Designing a nanobody against a bacterial DUF4326 domain-containing protein

The target was a bacterial DUF4326 domain-containing protein, with this sequence: MEPRRIQMRRSAGWRKPPEAIYVGRPTIWGNPWVVGGRAHGALGPQEAQAKYEQALTRGELRDRQGNALIDRIRELEGHDLACWCAPGQACHADVLLRYANTPR

The starting nanobody was: EVQLVESGGGVVQPGGSLRLSCAASGFTNSPPVMYWYRQAAGIERELIASIDLSGDTYYVDSVKGRFTISRDNSENTMYLQMNSLRAEDTGLYYCATPYIGDDEWETVWGQGTLVTVSS

Folding the sequences together gives this model.
């Protein structure tokens, strides 16, 4: 089955599937342009997603050791990715899914 | 370790100008985006402007045309030029940026610089 985005839930009894990877803040995969868990000011969800994609592909998103996250993207290959975004809302998890699962 | 330090606040008359600075130190990588927030007494901090590494800027409506954000990546310093200041601009101004610590994004905040617009 193809990896997909899934929505995190606060419902009683709901738990993230163990094989899914949470990619929201504060994980290293979080979107810096989404402040306070949602876009604020001049950015909507689609613009925040576009900023994330540009920064990821330009190697501007880096871990503490200086490794670009795009070079670590294979860590996400084959996993469903979990985030808080509503179904249908533009989300950085869609960017991660695409780049993590692109054939070599 | 990583640190943001604001400066340039002060007391100014309505219609006046101030330039704020935010010096970043201890960062391994240039921050992908930097923010200015402000906080009036008794109110939640609000984002007022941002600038990314490519130089793209964003402003909230209440400051558009009056404030200009800029960034010197070679000095890891961000600036906020504030013109045509109004009484409602009074508040504590913070710079902020995301930073990847050990295993997570953190928001690094400065301690703030006070701007008072007195009539």
């Amino acid at each position: 089955m193809e990896p997909r985005r899934i929505q995190m839930r606060r419902s009683a009894g709901w738990r993230k599937p163990p094989e899914a990877i949470y990619v929201g803040r504060p994980t290293i995969w979080g979107n810096p342009w989404v402040v306070g868990g949602r876009a604020h000011g001049a950015l909507g969800p689609q613009e925040a997603q576009a900023k994330y994609e540009q920064a990821l592909t330009r190697g501007e998103l880096r871990d503490r050791q200086g490794n670009a996250l795009i070079d670590r993207i294979r860590e996400l290959e084959g996993h469903d990715l979990a985030c808080w975004c509503a179904p249908g809302q533009a989300c950085h998890a869609d960017v991660l899914l695409r780049y993590a699962n692109t054939p070599r | 370790e990583v640190q943001l330090v604001e400066s340039g606040g002060g007391v100014v008359q309505p219609g006046g100008s101030l330039r704020l600075s935010c010096a970043a130190s201890g960062f391994t990588n240039s921050p992908p985006v930097m923010y200015w927030y402000r906080q009036a007494a008794g109110i939640e901090r609000e984002l007022i402007a941002s600038i990314d590494l490519s130089g793209d800027t964003y402003y909230v409506d209440s400051v558009k045309g009056r404030f200009t954000i800029s960034r010197d990546n070679s000095e890891n310093t961000m600036y906020l030029q504030m013109n045509s200041l109004r009484a409602e601009d009074t508040g504590l101004y913070y710079c902020a940026t995301p930073y990847i610590g050990d295993d997570e994004w953190e928001t690094v905040w400065g301690q703030g610089t006070l701007v008072t617009v007195s009539s």

All structures here were computer models of the two proteins together, and every binding outcome was a prediction drawn from them, not a measurement.

The first mutant changed L to P at position 53 and E to D at position 104, numbering sequentially along the chain. The binder's L53, in CDR2, had rested against target E60, and its E104, in CDR3, against target P26. Predicted affinity fell sharply, and the starting design remained the running best. No reliable binding arrangement emerged. Proline may have distorted CDR2, but the two replacements could not be judged separately.

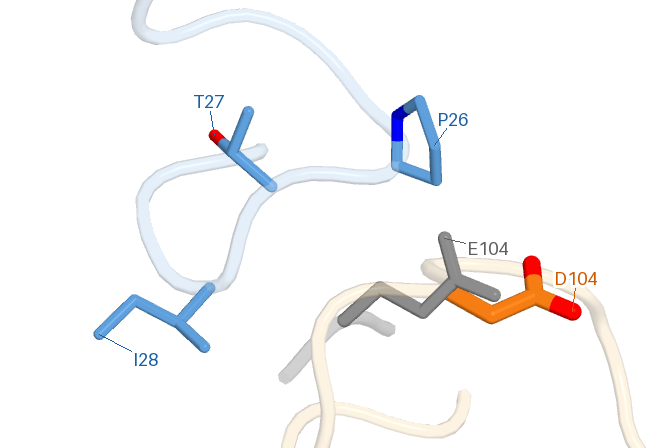
E to D at position 104, overlaid on the earlier pose near target P26, with the old side chain gray, the new one orange and target residues blue. Only one of the repeated predictions is pictured each time, with dashes for its possible hydrogen bonds; the description keeps to bonds found in a majority of the models.

Next came Y to H at position 58 in CDR2 and D to E at position 102 in CDR3. The tyrosine had touched target A42, and the aspartate had formed a salt bridge with target R64. Predicted affinity hardly moved, and neither replacement was kept. Histidine lay against target L43, while glutamate only grazed R64. Perhaps that bridge mattered little, or the effects cancelled.

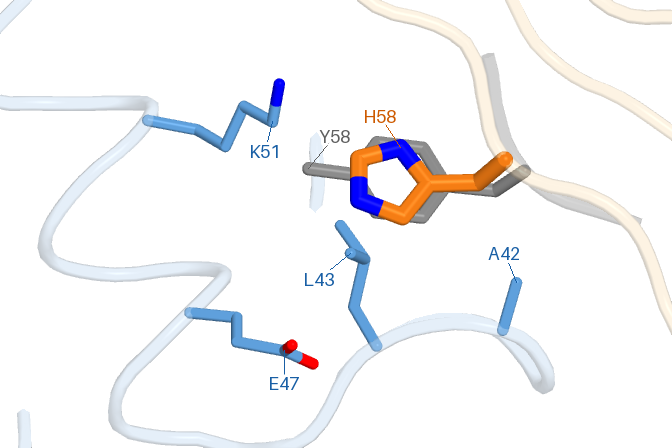
Y to H at position 58, with target A42 and L43.

In CDR1, V to I at position 33 altered a residue that leaned on target W33. Predicted affinity held about level, so valine stayed. Isoleucine met the same tryptophan, suggesting room for a slightly larger hydrophobic group but no reward for it.

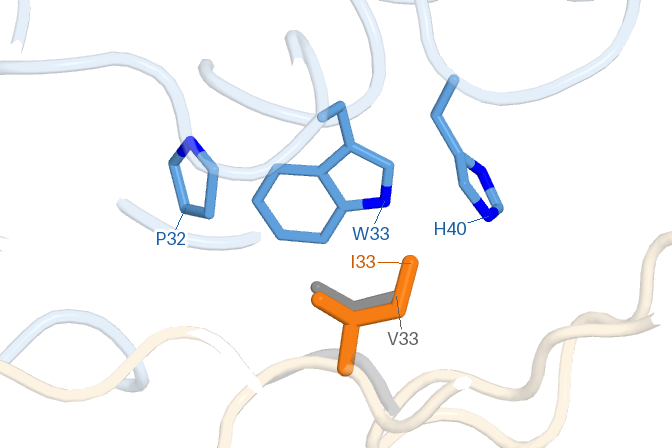
V to I at position 33, with target P32, W33 and H40.

Another mutant combined T to Y at position 28 with D to I at position 52. The CDR1 threonine had only brushed target R64, whereas the CDR2 aspartate had formed a salt bridge with K51, on a target helix. The result was a steep fall in predicted affinity, and the pair was dropped. The model found no convincing fit. Depriving K51 of a charged partner was a plausible cause, though the bulky tyrosine could also have contributed.

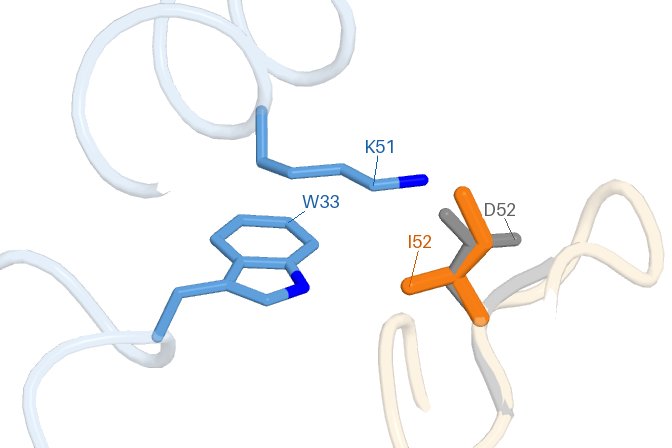
D to I at position 52, overlaid on the earlier pose near target W33 and K51.

Then came T to D at position 107, in CDR3, where threonine had hydrogen-bonded to target R25. Predicted affinity rose, and this mutant became the running best. Aspartate formed a salt bridge with R25, and the binder's P32 gained contact with the target's own P32. A full negative charge probably suited the positive arginine better than a neutral hydroxyl had.

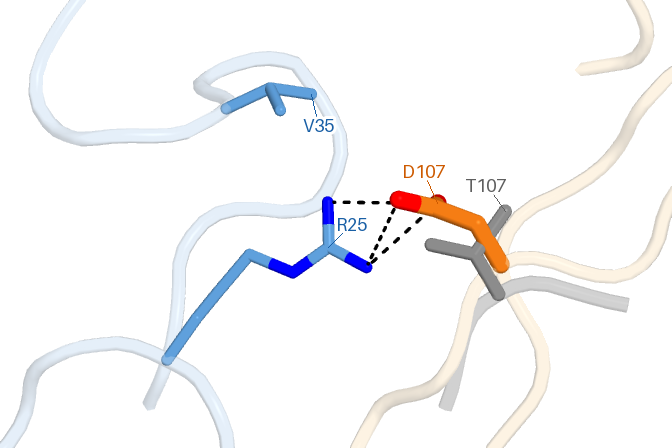
T to D at position 107, with target R25 and V35.

On that background, V to E at position 33 was paired with Y to F at position 58. The old residues had touched target W33 and A42, respectively. Predicted affinity fell a long way, and both replacements were discarded. Phenylalanine still met A42. Glutamate kept contact with W33, hydrogen-bonded to it and formed a salt bridge with target K51, which lost its bridge to binder D56. The cost of taking a charge out of water may have outweighed the new bonds, although the tyrosine's hydroxyl had gone too.

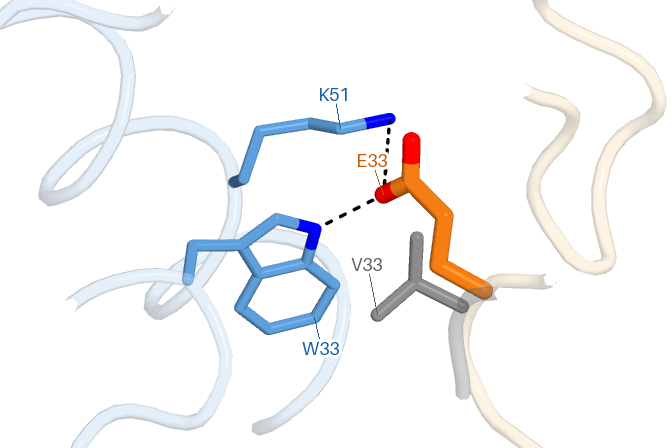
V to E at position 33, with target W33 and K51.

In CDR3, I to Y at position 100 replaced a side chain nestled against target I28 and D63. Predicted affinity was essentially unchanged, and isoleucine remained. Tyrosine kept the I28 contact but not the one with D63, while binder W105 traded a hydrogen bond to the backbone of target G30 for one to T27. The ring apparently offered no net advantage.

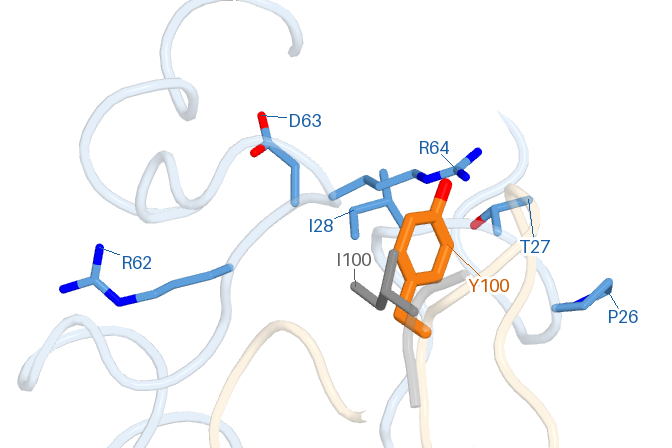
I to Y at position 100, with target I28 and D63.

The next mutant carried G to Q at position 101 and E to K at position 106. These CDR3 residues had only skimmed target R64 and R25, respectively. A rise in predicted affinity brought both replacements into the running best. Glutamine made no lasting target contact, lysine still only skimmed R25, and binder W105 lost its close fit against target P26. The contacts did not explain the gain.

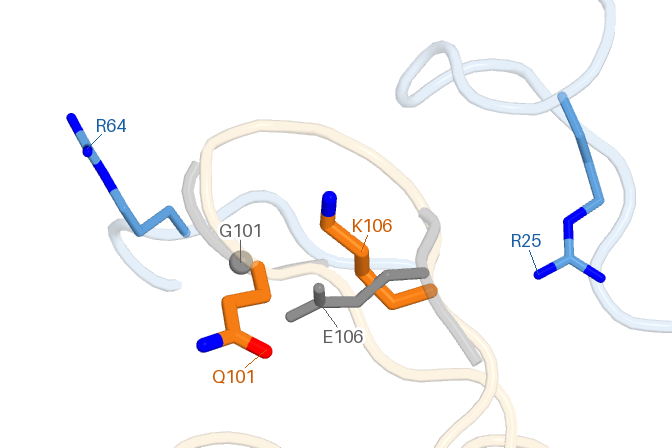
G to Q at position 101 and E to K at position 106, with target R25 and R64.

W to Y at position 105 followed. This CDR3 tryptophan had lain against target I28, G30, P32 and L61, hydrogen-bonding to the backbones of I28 and G30 and, through its own backbone, to that of P26. Predicted affinity fell heavily, so tryptophan was retained. Tyrosine preserved the P26 bond and much of the packing, but lost L61 and the bonds to I28 and G30. The larger indole probably filled this site and positioned the loop in a way tyrosine could not.

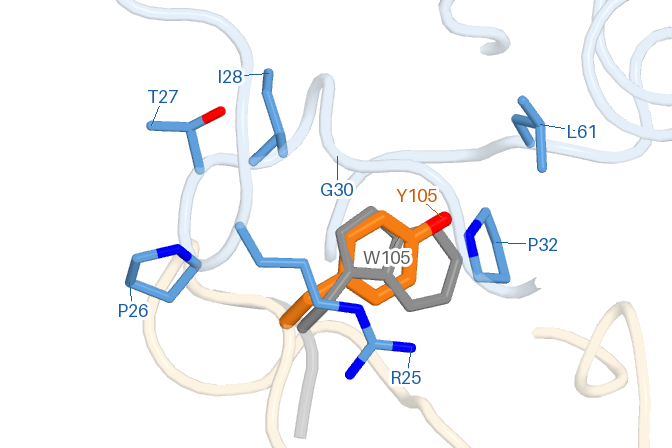
W to Y at position 105, with target P26, I28, G30, P32 and L61.

Back in CDR2, L to N at position 53 changed the leucine resting on target E60. Predicted affinity fell, and the running best stood. Asparagine scarcely reached E60. Elsewhere, binder Y35 lost a hydrogen bond to the target backbone, and binder W105 gained contact with target R25. Leucine's nonpolar bulk likely fitted against the glutamate's carbon chain better than a polar amide did.

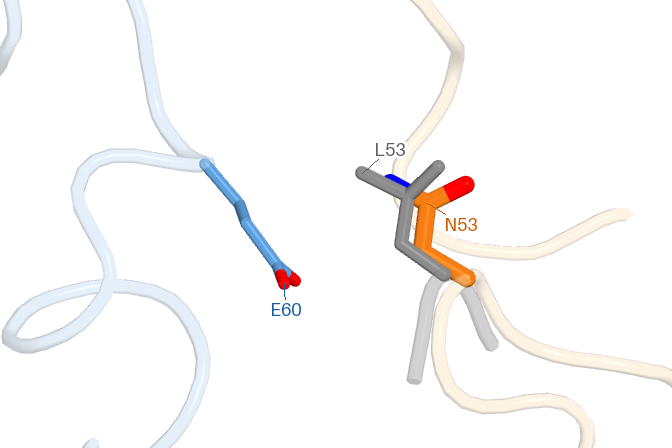
L to N at position 53, with target E60.

Two CDR1 replacements came together, T to I at position 28 and Y to M at position 35. Threonine had been at the fringe of target R64, and tyrosine had hydrogen-bonded to the backbone of target P32. Predicted affinity rose, making this the running best. Isoleucine remained peripheral, while methionine and the binder's framework L47 settled against target H40. Binder W105 regained its fit against target P26, and binder D56 lost its bridge to target K51. Better packing around H40 may have helped, but neither replacement was tested alone.

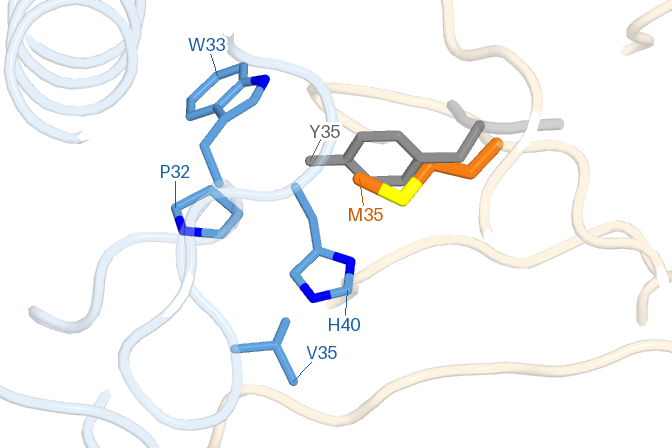
Y to M at position 35, with target P32, W33 and H40.

V to S at position 33 again altered the valine beside target W33. This brought a fall in predicted affinity and was not kept. Serine touched the tryptophan and hydrogen-bonded to it, while binder L47 shifted from target H40 to G41. As with glutamate, a new polar bond seemed a poor substitute for a hydrophobic side chain here.

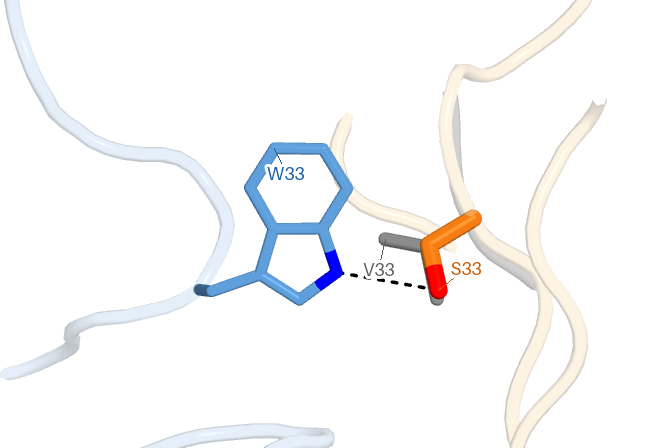
V to S at position 33, with target W33.

Nearby in CDR1, N to L at position 29 replaced a residue that touched target R62 and hydrogen-bonded to the backbone of D63. Predicted affinity fell markedly, and asparagine stayed. Leucine lost both interactions and met target G66 instead, while binder D56 found a salt bridge with target R58. The amide had probably anchored CDR1 through a bond that leucine's side chain could not make.

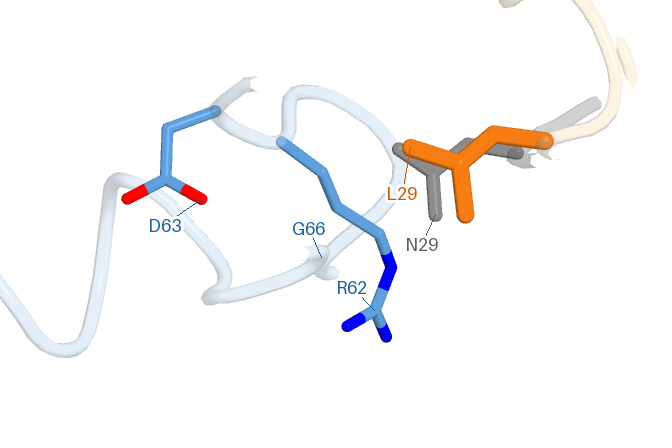
N to L at position 29, with target R62, D63 and G66.

With I to T at position 100, the isoleucine against target I28 and D63 was changed again. Predicted affinity fell, leaving the running best as it was. Threonine hydrogen-bonded to the backbone of target R62 but lost the old packing. Binder D103 gained a backbone bond to target I28, yet sat close to the like-charged target D63. Since tyrosine had been tolerated, this position probably needed a sizeable nonpolar surface.

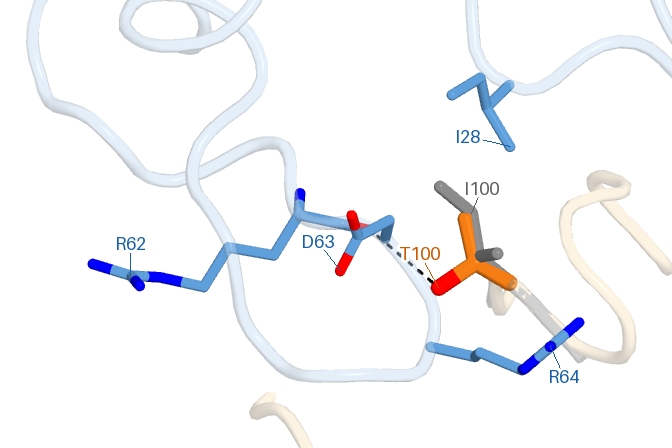
I to T at position 100, with target I28, R62 and D63.

Y to N at position 58 was then combined with D to V at position 103. Tyrosine had covered target G41, A42 and L43, while the CDR3 aspartate had only brushed target P26, I28, R64 and Q65. A large fall in predicted affinity ruled the pair out. Asparagine retained just L43, valine stayed marginal, and binder Y37 lost a hydrogen bond to target H40, although binder D102 gained a bridge to target R64. Losing the ring was a plausible cause, though it could not be separated from the change at 103.

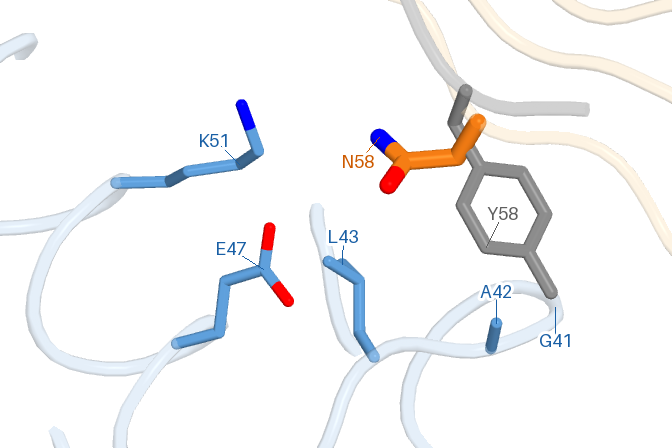
Y to N at position 58, with target G41, A42 and L43.

P to I at position 98 changed the CDR3 proline that sat against target P32. Predicted affinity fell steeply, so proline was kept. Isoleucine reached both R25 and P32 of the target, but binder P32 parted from target P32, and binder Y37 lost its bond to target H40. Proline's rigid ring may have held CDR3 in a shape that suited the wider interface.

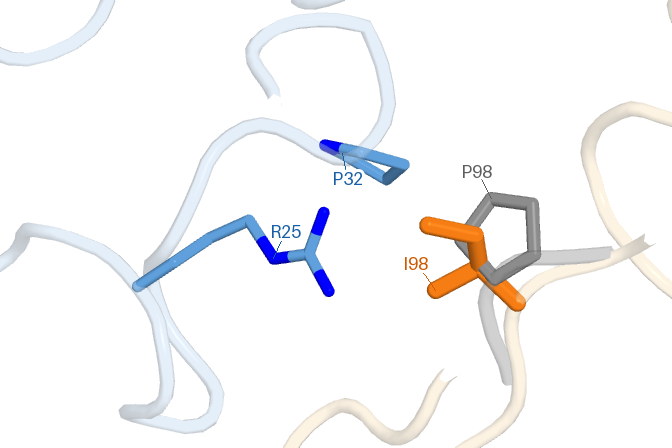
P to I at position 98, with target R25 and P32.

A further mutant joined V to W at position 33 with P to Q at position 98, where the old residues had touched target W33 and P32, respectively. Predicted affinity fell far below that of the running best, and neither replacement was adopted. No dependable complex was obtained. Crowding by the new tryptophan, loss of the proline's rigidity, or both could have been responsible.

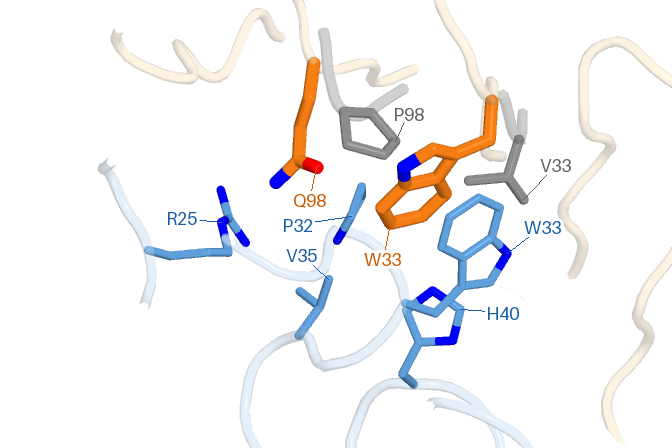
V to W at position 33 and P to Q at position 98, with target P32 and W33.

The overall best design carried T to I at position 28, Y to M at position 35, G to Q at position 101, E to K at position 106 and T to D at position 107. Its predicted affinity had risen far above the start, and its interface was modelled with confidence. Its sequence was: EVQLVESGGGVVQPGGSLRLSCAASGFINSPPVMMWYRQAAGIERELIASIDLSGDTYYVDSVKGRFTISRDNSENTMYLQMNSLRAEDTGLYYCATPYIQDDEWKDVWGQGTLVTVSS

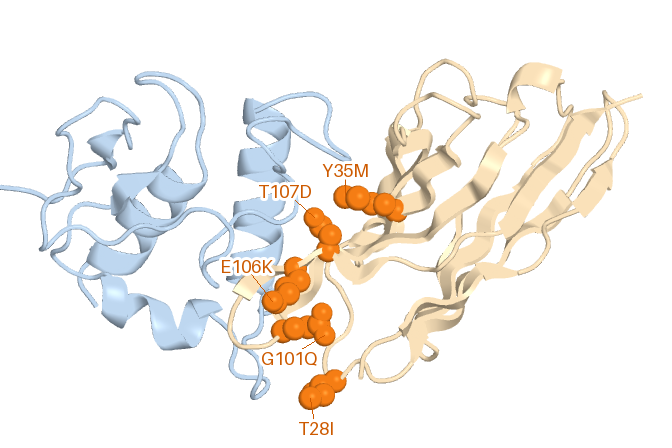
The final complex, with the target pale blue, the binder pale orange and side chains that differ from the start as orange spheres.

So what did this target want from a binder? In CDR3, the predictions favored tryptophan at 105 against the target loop from P26 to P32, proline at 98, a large hydrophobic residue at 100 beside target I28, and aspartate at 107 facing target R25. In CDR1, they favored asparagine at 29 for the backbone of target D63 and valine or isoleucine at 33 for target W33. The best model also surrounded target H40 with binder M35, Y37 and L47. In CDR2, it kept aspartate at 52 for target K51, leucine at 53 against target E60 and a ring at 58 over target G41 to L43, although the evidence for 35, 52 and 58 came only from paired replacements.

The predictions argued against shrinking the tryptophan at 105, removing the proline at 98 or the amide at 29, and putting small polar residues at 33, 53 or 100, even where one offered a new hydrogen bond.